# Designing a minibinder against a sulfotransferase

Target sulfotransferase: MRSCRDNIYMITCPARTGSTMLVQLLRSHPDICSHSEVLSGNKITGVTGTYCRKSREQPDFLDRLTTERDRDPVKFLYKIVLDLQGKKVVGFKLKHDELVLPQYSRLRDEIVNDLDFRIIHLWRRNLLRRYLSWYVANNVTHVTLAVEGDAIPDMQPVRLDPRECQQNFETTQKREEEFRQLFARHPNFSIAYEEIVTGEPGKLASLLDFLGVSQQKLTTTTKKLGTDSLRSSIANFDELRSYFAGSPFAGFFEES

Starting minibinder: MTPLEILEEIQKILDKAWNKELYGSPDPSFDNPAFLATMKAIWLMRSITREAYLAVLEEERKK

This is the structural model for those sequences.
């Protein structure tokens, strides 16, 4: 029933990994239809192209589309999300947290068994910066995204619990490995957030080769995550550094 | 408040609840039955609320 397609991808990652930046970078490519989080949230907000235009023309369009998504996520994926819209390649992002929801168990199983999907594993090397980003967003600012030019409020340094940090680092790495195994049969590509923002030589070019599209300079308006110094952002930085000294996580405390 | 405004406020509350439950823990318990039941309940409530919202919008258009 399903045709063989070499033009579909999914970005998957933990929360707070910089996936919005990657989505926007891919969206800047003329041959890529790059959706954001179309399978998450109370109302779909991450559609692009024709569906974004329809949402501006029809006030209830996104509500109707969300009803269709929630009624049958598998049908929504193949009918709406994977519509090329005149592009050569189409994809979306779906985070690890969402992939495990029982409402999406059929969707997860369908994607796992559909080896036409190219899987992009996005990860963040510095898990302390990831944990800090999550902590601030959930306990201080409630700001989940910064676009270029938006002011991010100044904040006082926060105090982090070393044991909670350690549990988060270990759980994140374990879940990243579990999802790599889940999609091990798929064509897959791994890219770290740090490789994107530092412009590590050839990494984005290799990603475009993996997706089967022409080389192109990619652009985004998304701001980099957590650019402030860790020492200035964490009130007990030295306590954490000492706690993790000699551990596999010690490198998260290097400031250069 | 109009019925439409009430439904819009409920949608905002449900969206905040969804985001808080799904992303408000550094280590969400994917195998925790209470967490999963909560997510299922929020999912159902937002679906019902959205259906009501669309029905109110349709009635507004018939005027």
């Amino acid at each position: 029933m399903r045709s063989c397609r070499d033009n579909i991808y999914m970005i998957t990652c933990p929360a707070r990994t910089g996936s919005t930046m990657l989505v926007q970078l891919l969206r800047s490519h003329p041959d890529i239809c790059s959706h954001s989080e179309v399978l998450s949230g109370n109302k779909i907000t991450g559609v692009t192209g024709t569906y974004c235009r329809k949402s501006r023309e029809q006030p209830d369009f996104l509500d109707r589309l969300t009803t269709e998504r929630d009624r049958d996520p598998v049908k929504f994926l193949y009918k709406i999300v994977l519509d090329l819209q005149g592009k050569k390649v189409v994809g979306f992002k779906l985070k690890h947290d969402e992939l495990v929801l029982p409402q999406y168990s059929r969707l997860r199983d369908e994607i796992v068994n559909d080896l036409d999907f190219r899987i992009i594993h996005l990860w963040r090397r510095n898990l302390l910066r990831r944990y800090l980003s999550w902590y601030v967003a959930n306990n201080v600012t409630h700001v989940t995204l910064a676009v270029e030019g938006d002011a991010i409020p100044d904040m006082q340094p926060v105090r982090l619990d070393p044991r909670e940090c350690q549990q988060n680092f270990e759980t994140t790495q374990k879940r990243e490995e579990e999802f790599r195994q889940l999609f091990a049969r798929h064509p897959n590509f791994s890219i770290a957030y740090e490789e994107i923002v530092t412009g590590e030589p050839g990494k984005l070019a290799s990603l475009l080769d993996f997706l089967g599209v022409s080389q192109q300079k990619l652009t985004t308006t998304t701001k980099k995550l957590g650019t402030d110094s860790l020492r200035s952002s964490i009130a007990n930085f030295d306590e954490l550094r000492s706690y993790f000294a000699g551990s596999p996580f010690a490198g998260f405390f290097e400031e250069s | 408040m109009t019925p439409l405004e009430i439904l819009e406020e409920i949608q905002k509350i449900l969206d905040k609840a969804w985001n808080k439950e799904l992303y408000g823990s550094p280590d969400p318990s994917f195998d925790n039955p209470a967490f999963l039941a909560t997510m299922k309940a929020i999912w159902l409530m937002r679906s019902i609320t959205r259906e009501a919202y669309l029905a109110v919008l349709e009635e507004e258009r018939k005027k």

All structures and binding outcomes here are predictions from modelled interfaces, not measurements.

## The binder's loop and first helix

Round 1 tries F30P, in the binder's loop, which is predicted to leave binding about unchanged. The phenylalanine lies against target D97, V100 and R175, while proline reaches only V100. New packing elsewhere, of binder L22 on target L101 and binder P28 on target R175, may compensate. F30 stays.

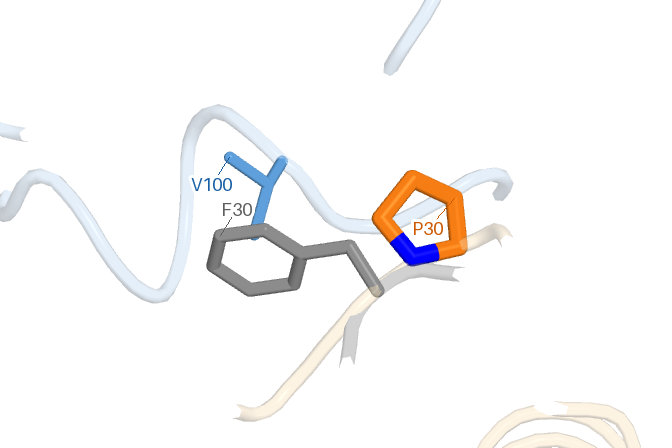
F30P near target V100, with the old binder laid onto the new pose, the old side chain gray, the new one orange and target residues blue. Each close-up shows one of several predicted models, with close polar atoms joined by dashes; the text follows the consensus of the predictions, so the two can differ.

Round 2 applies Q11W to the first helix, and the model calls it detrimental to binding. Q11 makes a backbone hydrogen bond with target N42. With tryptophan, the binder has no reliable placement, so crowding by the large ring is only a guess. We keep Q11.

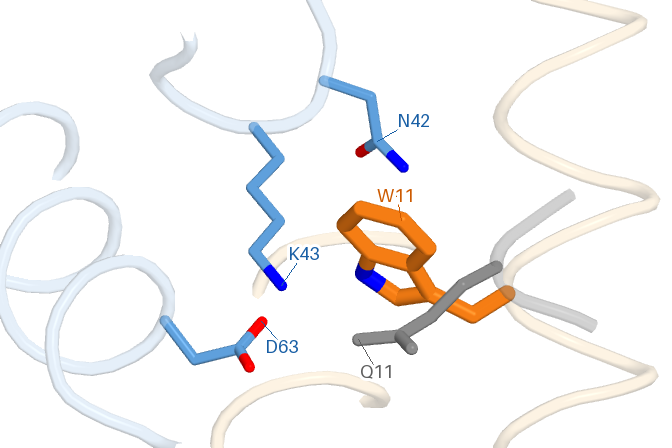
Q11W with target N42, K43 and D63.

Round 3 combines Y23H and G24Q, ending the first helix, with M39H in the second, and has essentially no effect on predicted binding. Y23 nestles against target A15, K95 and D97 and hydrogen-bonds to K95, E98 and W134, whereas histidine merely grazes W134 and N138. Position 24 hardly engages either way. H39 keeps methionine's packing on target L101 and still hydrogen-bonds to Q103. A new salt bridge from binder D27 to target R130 may help offset the losses. None of these changes is kept.

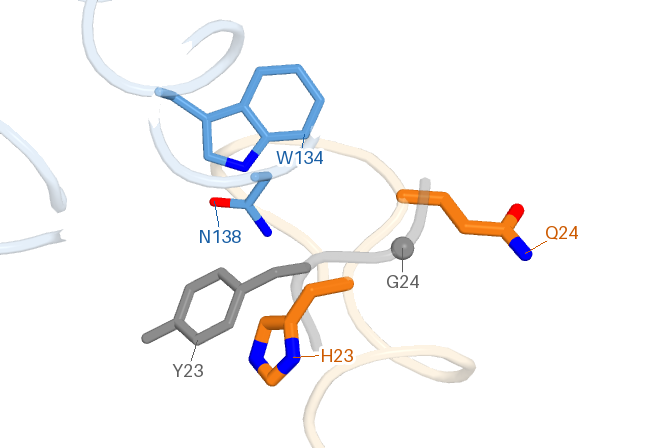
Y23H and G24Q near target W134 and N138, with the old binder laid onto the new pose.

## Across both helices

After Y53R in round 4, modelled binding moves neither up nor down. This second-helix position trades packing on target D63 for a salt bridge with it. The charges suit each other, but binder R46 loses its bridge to target D70, perhaps cancelling the gain. Y53 stays.

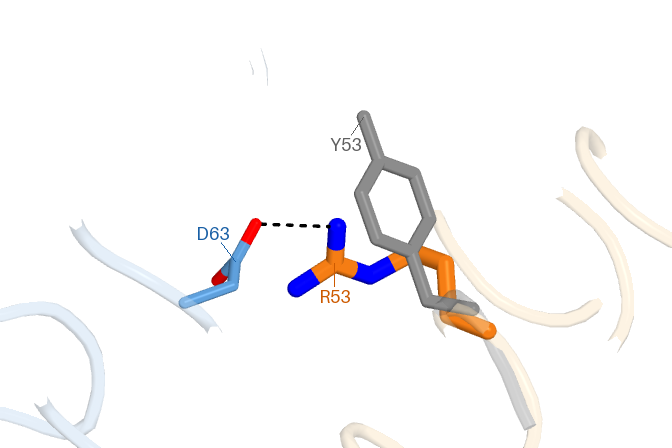
Y53R beside target D63.

Round 5 brings together D15S in the first helix, P26V in the loop and W43L in the second helix, and greatly weakens predicted binding. Originally, D15 hydrogen-bonds to the backbone of target N42, P26 rests on target W134, and W43 covers target D70, Q103 and Y104. The variant cannot be placed with confidence, and no single change can be blamed. All three are dropped.

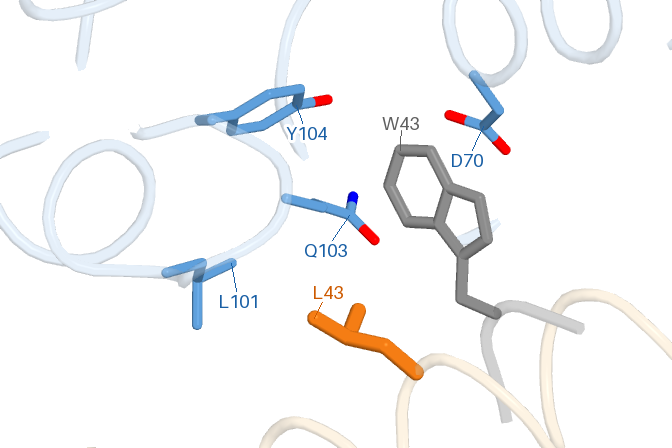
W43L with target D70, L101, Q103 and Y104.

Round 6 makes W18F, in the first helix, which is predicted to be beneficial. Tryptophan packs only on target L101, while phenylalanine also meets G41 and N42. The smaller ring probably fits better between the leucine and that target loop. Nearby, binder L22 picks up L101 too. This becomes the best design so far.

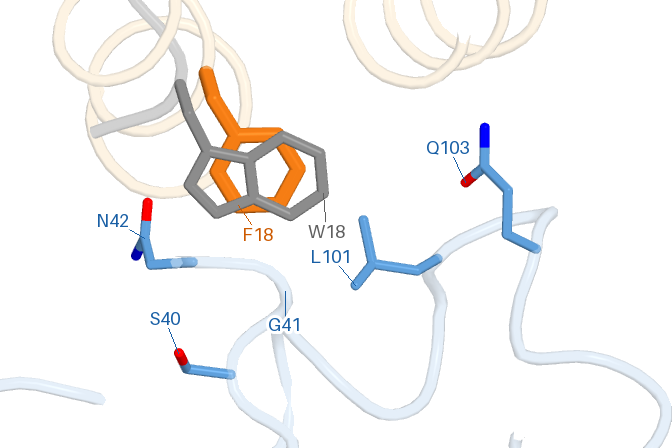
W18F among target S40, G41, N42, L101 and Q103.

## Along the second helix

L36R, in round 7, has no appreciable effect on computed binding. Both side chains lean on target P102, and arginine's hydrocarbon stem can presumably stand in for leucine. L36 stays.

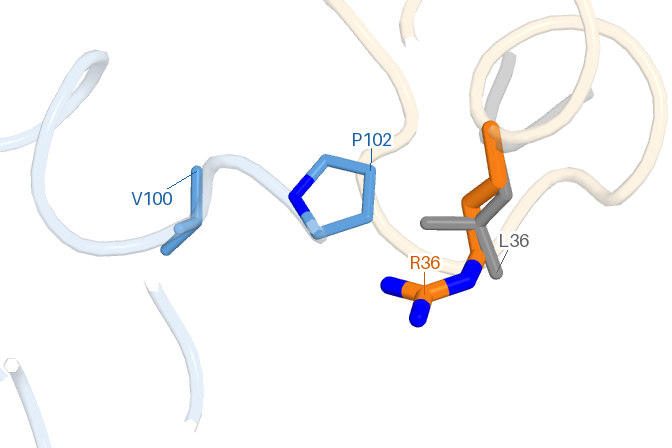
L36R near target V100 and P102.

With R46Q in round 8, predicted binding moves sharply upward relative to the best design so far. Arginine hydrogen-bonds to target N42 and the backbone of G41, but sits close to the positively charged target R69. Glutamine keeps the N42 bond without the charge. Relief from repulsion is the likeliest explanation, apparently outweighing the lost G41 bond. Q46 is carried forward alongside F18.

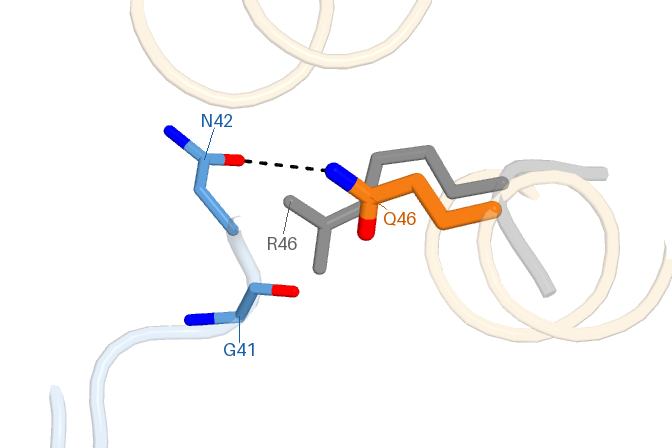
R46Q beside target G41 and N42.

Round 9 tries R61N, near the binder's C-terminus, and leaves modelled binding about the same. R61 forms a salt bridge with target D60 but also approaches target R64, while asparagine makes no lasting contact. Attraction and repulsion may simply disappear together. We keep R61.

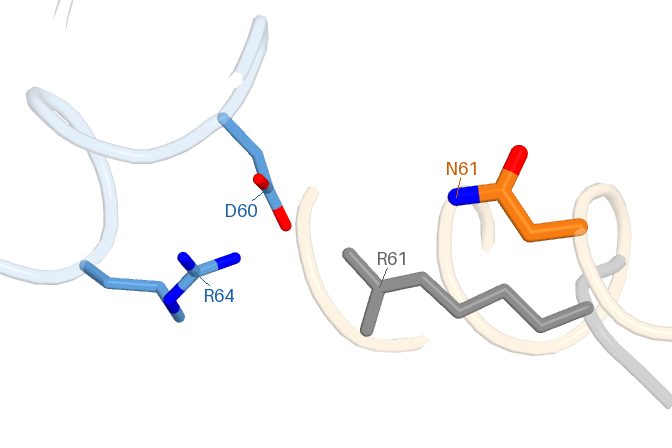
R61N near target D60 and R64.

## The loop and the patch around target P102

Round 10 returns to F30P, which on this background is predicted to be detrimental. Proline again keeps target V100 and gives up D97 and R175. This time binder P26 also loses its packing on target Y131 and its backbone bond to N168. The ring's value may depend on how the surrounding loop sits, which would reconcile this with round 1. F30 stays.

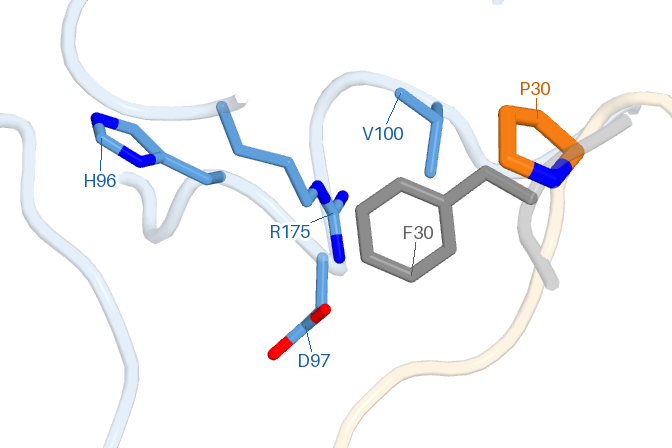
F30P with target H96, D97, V100 and R175.

Round 11 combines P28V in the loop with K40L and W43H in the second helix, and improves predicted binding. V28 preserves the backbone hydrogen bond with target R175. L40 packs on target P102, which lysine only brushes, a natural pairing of nonpolar groups. H43 retains tryptophan's packing on target D70 and Q103 and adds a hydrogen bond to Q103. We cannot apportion the credit, and all three changes enter the best design so far.

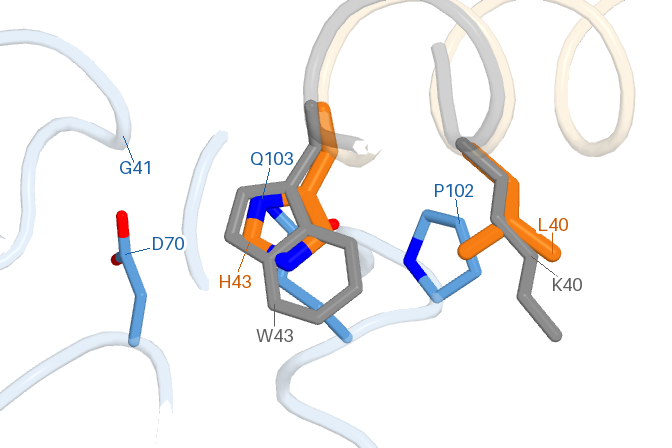
W43H and K40L with target G41, D70, P102 and Q103.

## The far end of the second helix

After E51R in round 12, computed binding holds roughly level. Glutamate packs on target T67 and forms a salt bridge with R71, while arginine loses the bridge and scarcely reaches T67. The contacts do not explain why this costs so little. E51 stays.

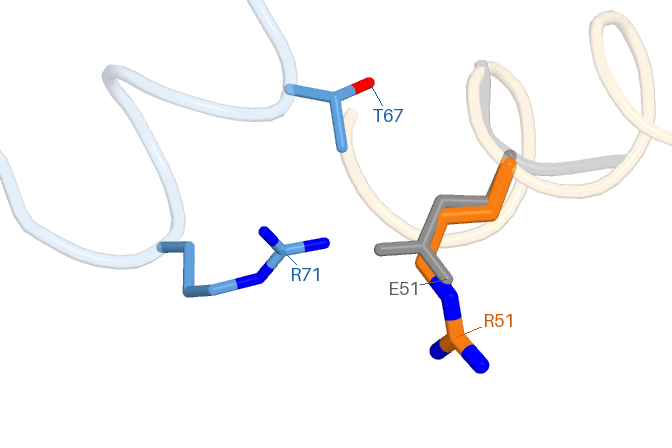
E51R near target T67 and R71.

Y53F, in round 13, also leaves predicted binding about unchanged. Either ring packs on target D63, suggesting that the hydroxyl contributes little. Y53 is retained.

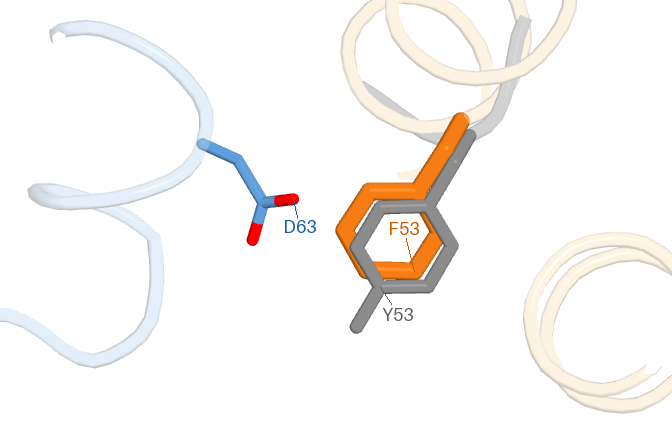
Y53F beside target D63.

Round 14 applies L54Y, which the model finds detrimental to binding. Leucine sits against target D63 and R64, but tyrosine keeps only R64. Binder R50 also loses its packing on target K43 and ends up near target R69, so the bulkier ring may be shifting the helix. We keep L54.

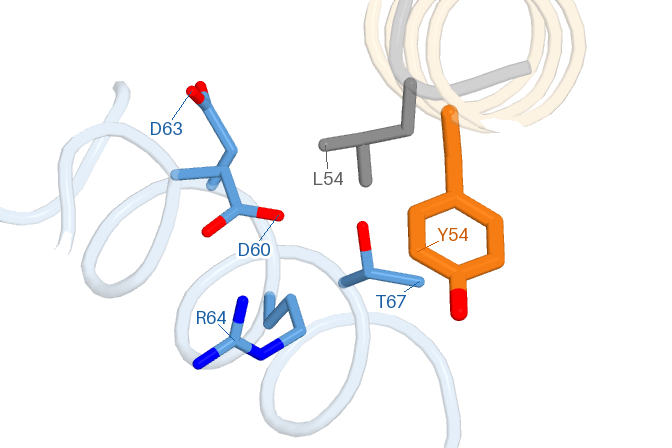
L54Y with target D60, D63, R64 and T67.

## The tip of the first helix

Round 15 makes Y23L, which weakens predicted binding. Leucine keeps the backbone hydrogen bond with target W134, but exchanges packing on A15, K95 and D97 for N138. Binder P26 and D27 also lose contacts with target R175 and Q167, respectively. Tyrosine's reach probably helps seat the loop, although in round 3 its replacement is tolerated alongside other changes. Y23 stays.

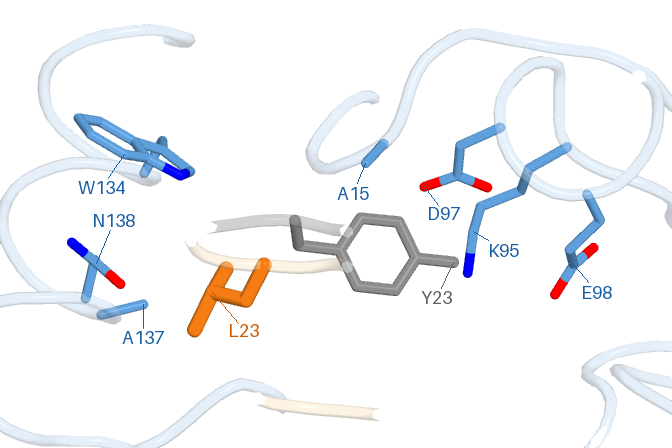
Y23L with target A15, K95, D97, E98, W134, A137 and N138.

## The whole interface

The best design overall comes from round 11 and carries W18F, P28V, K40L, W43H and R46Q. It has a confidently modelled interface and is predicted to bind far better than the start.

Final minibinder: MTPLEILEEIQKILDKAFNKELYGSPDVSFDNPAFLATMLAIHLMQSITREAYLAVLEEERKK

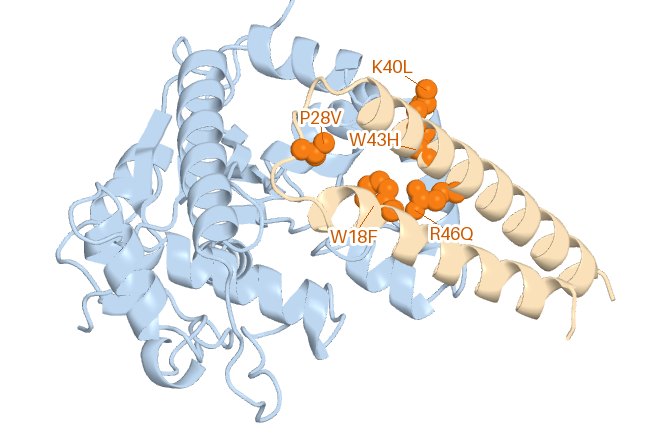
The final complex, with the target pale blue, the binder pale orange and side chains that differ from the start as orange spheres.

The predictions most clearly favor a neutral hydrogen-bonding side chain at binder position 46, reaching target N42 without bringing positive charge near R69. They also favor phenylalanine over tryptophan at 18, between target G41, N42 and L101. Aromatic rings are worth keeping at 23, against target A15, K95 and D97, and at 30, against target V100 and R175. Leucine suits 54, beside target D63 and R64. Binder V28, L40 and H43 are favored as a set, engaging target R175, P102 and Q103.

Binder positions 36, 51, 53 and 61 tolerate the alternatives tried, and making or breaking salt bridges at the far end of the second helix changes little. The predictions argue against tryptophan at 11, tyrosine at 54, leucine at 23, proline at 30 in the improved background, and the combination of D15S, P26V and W43L.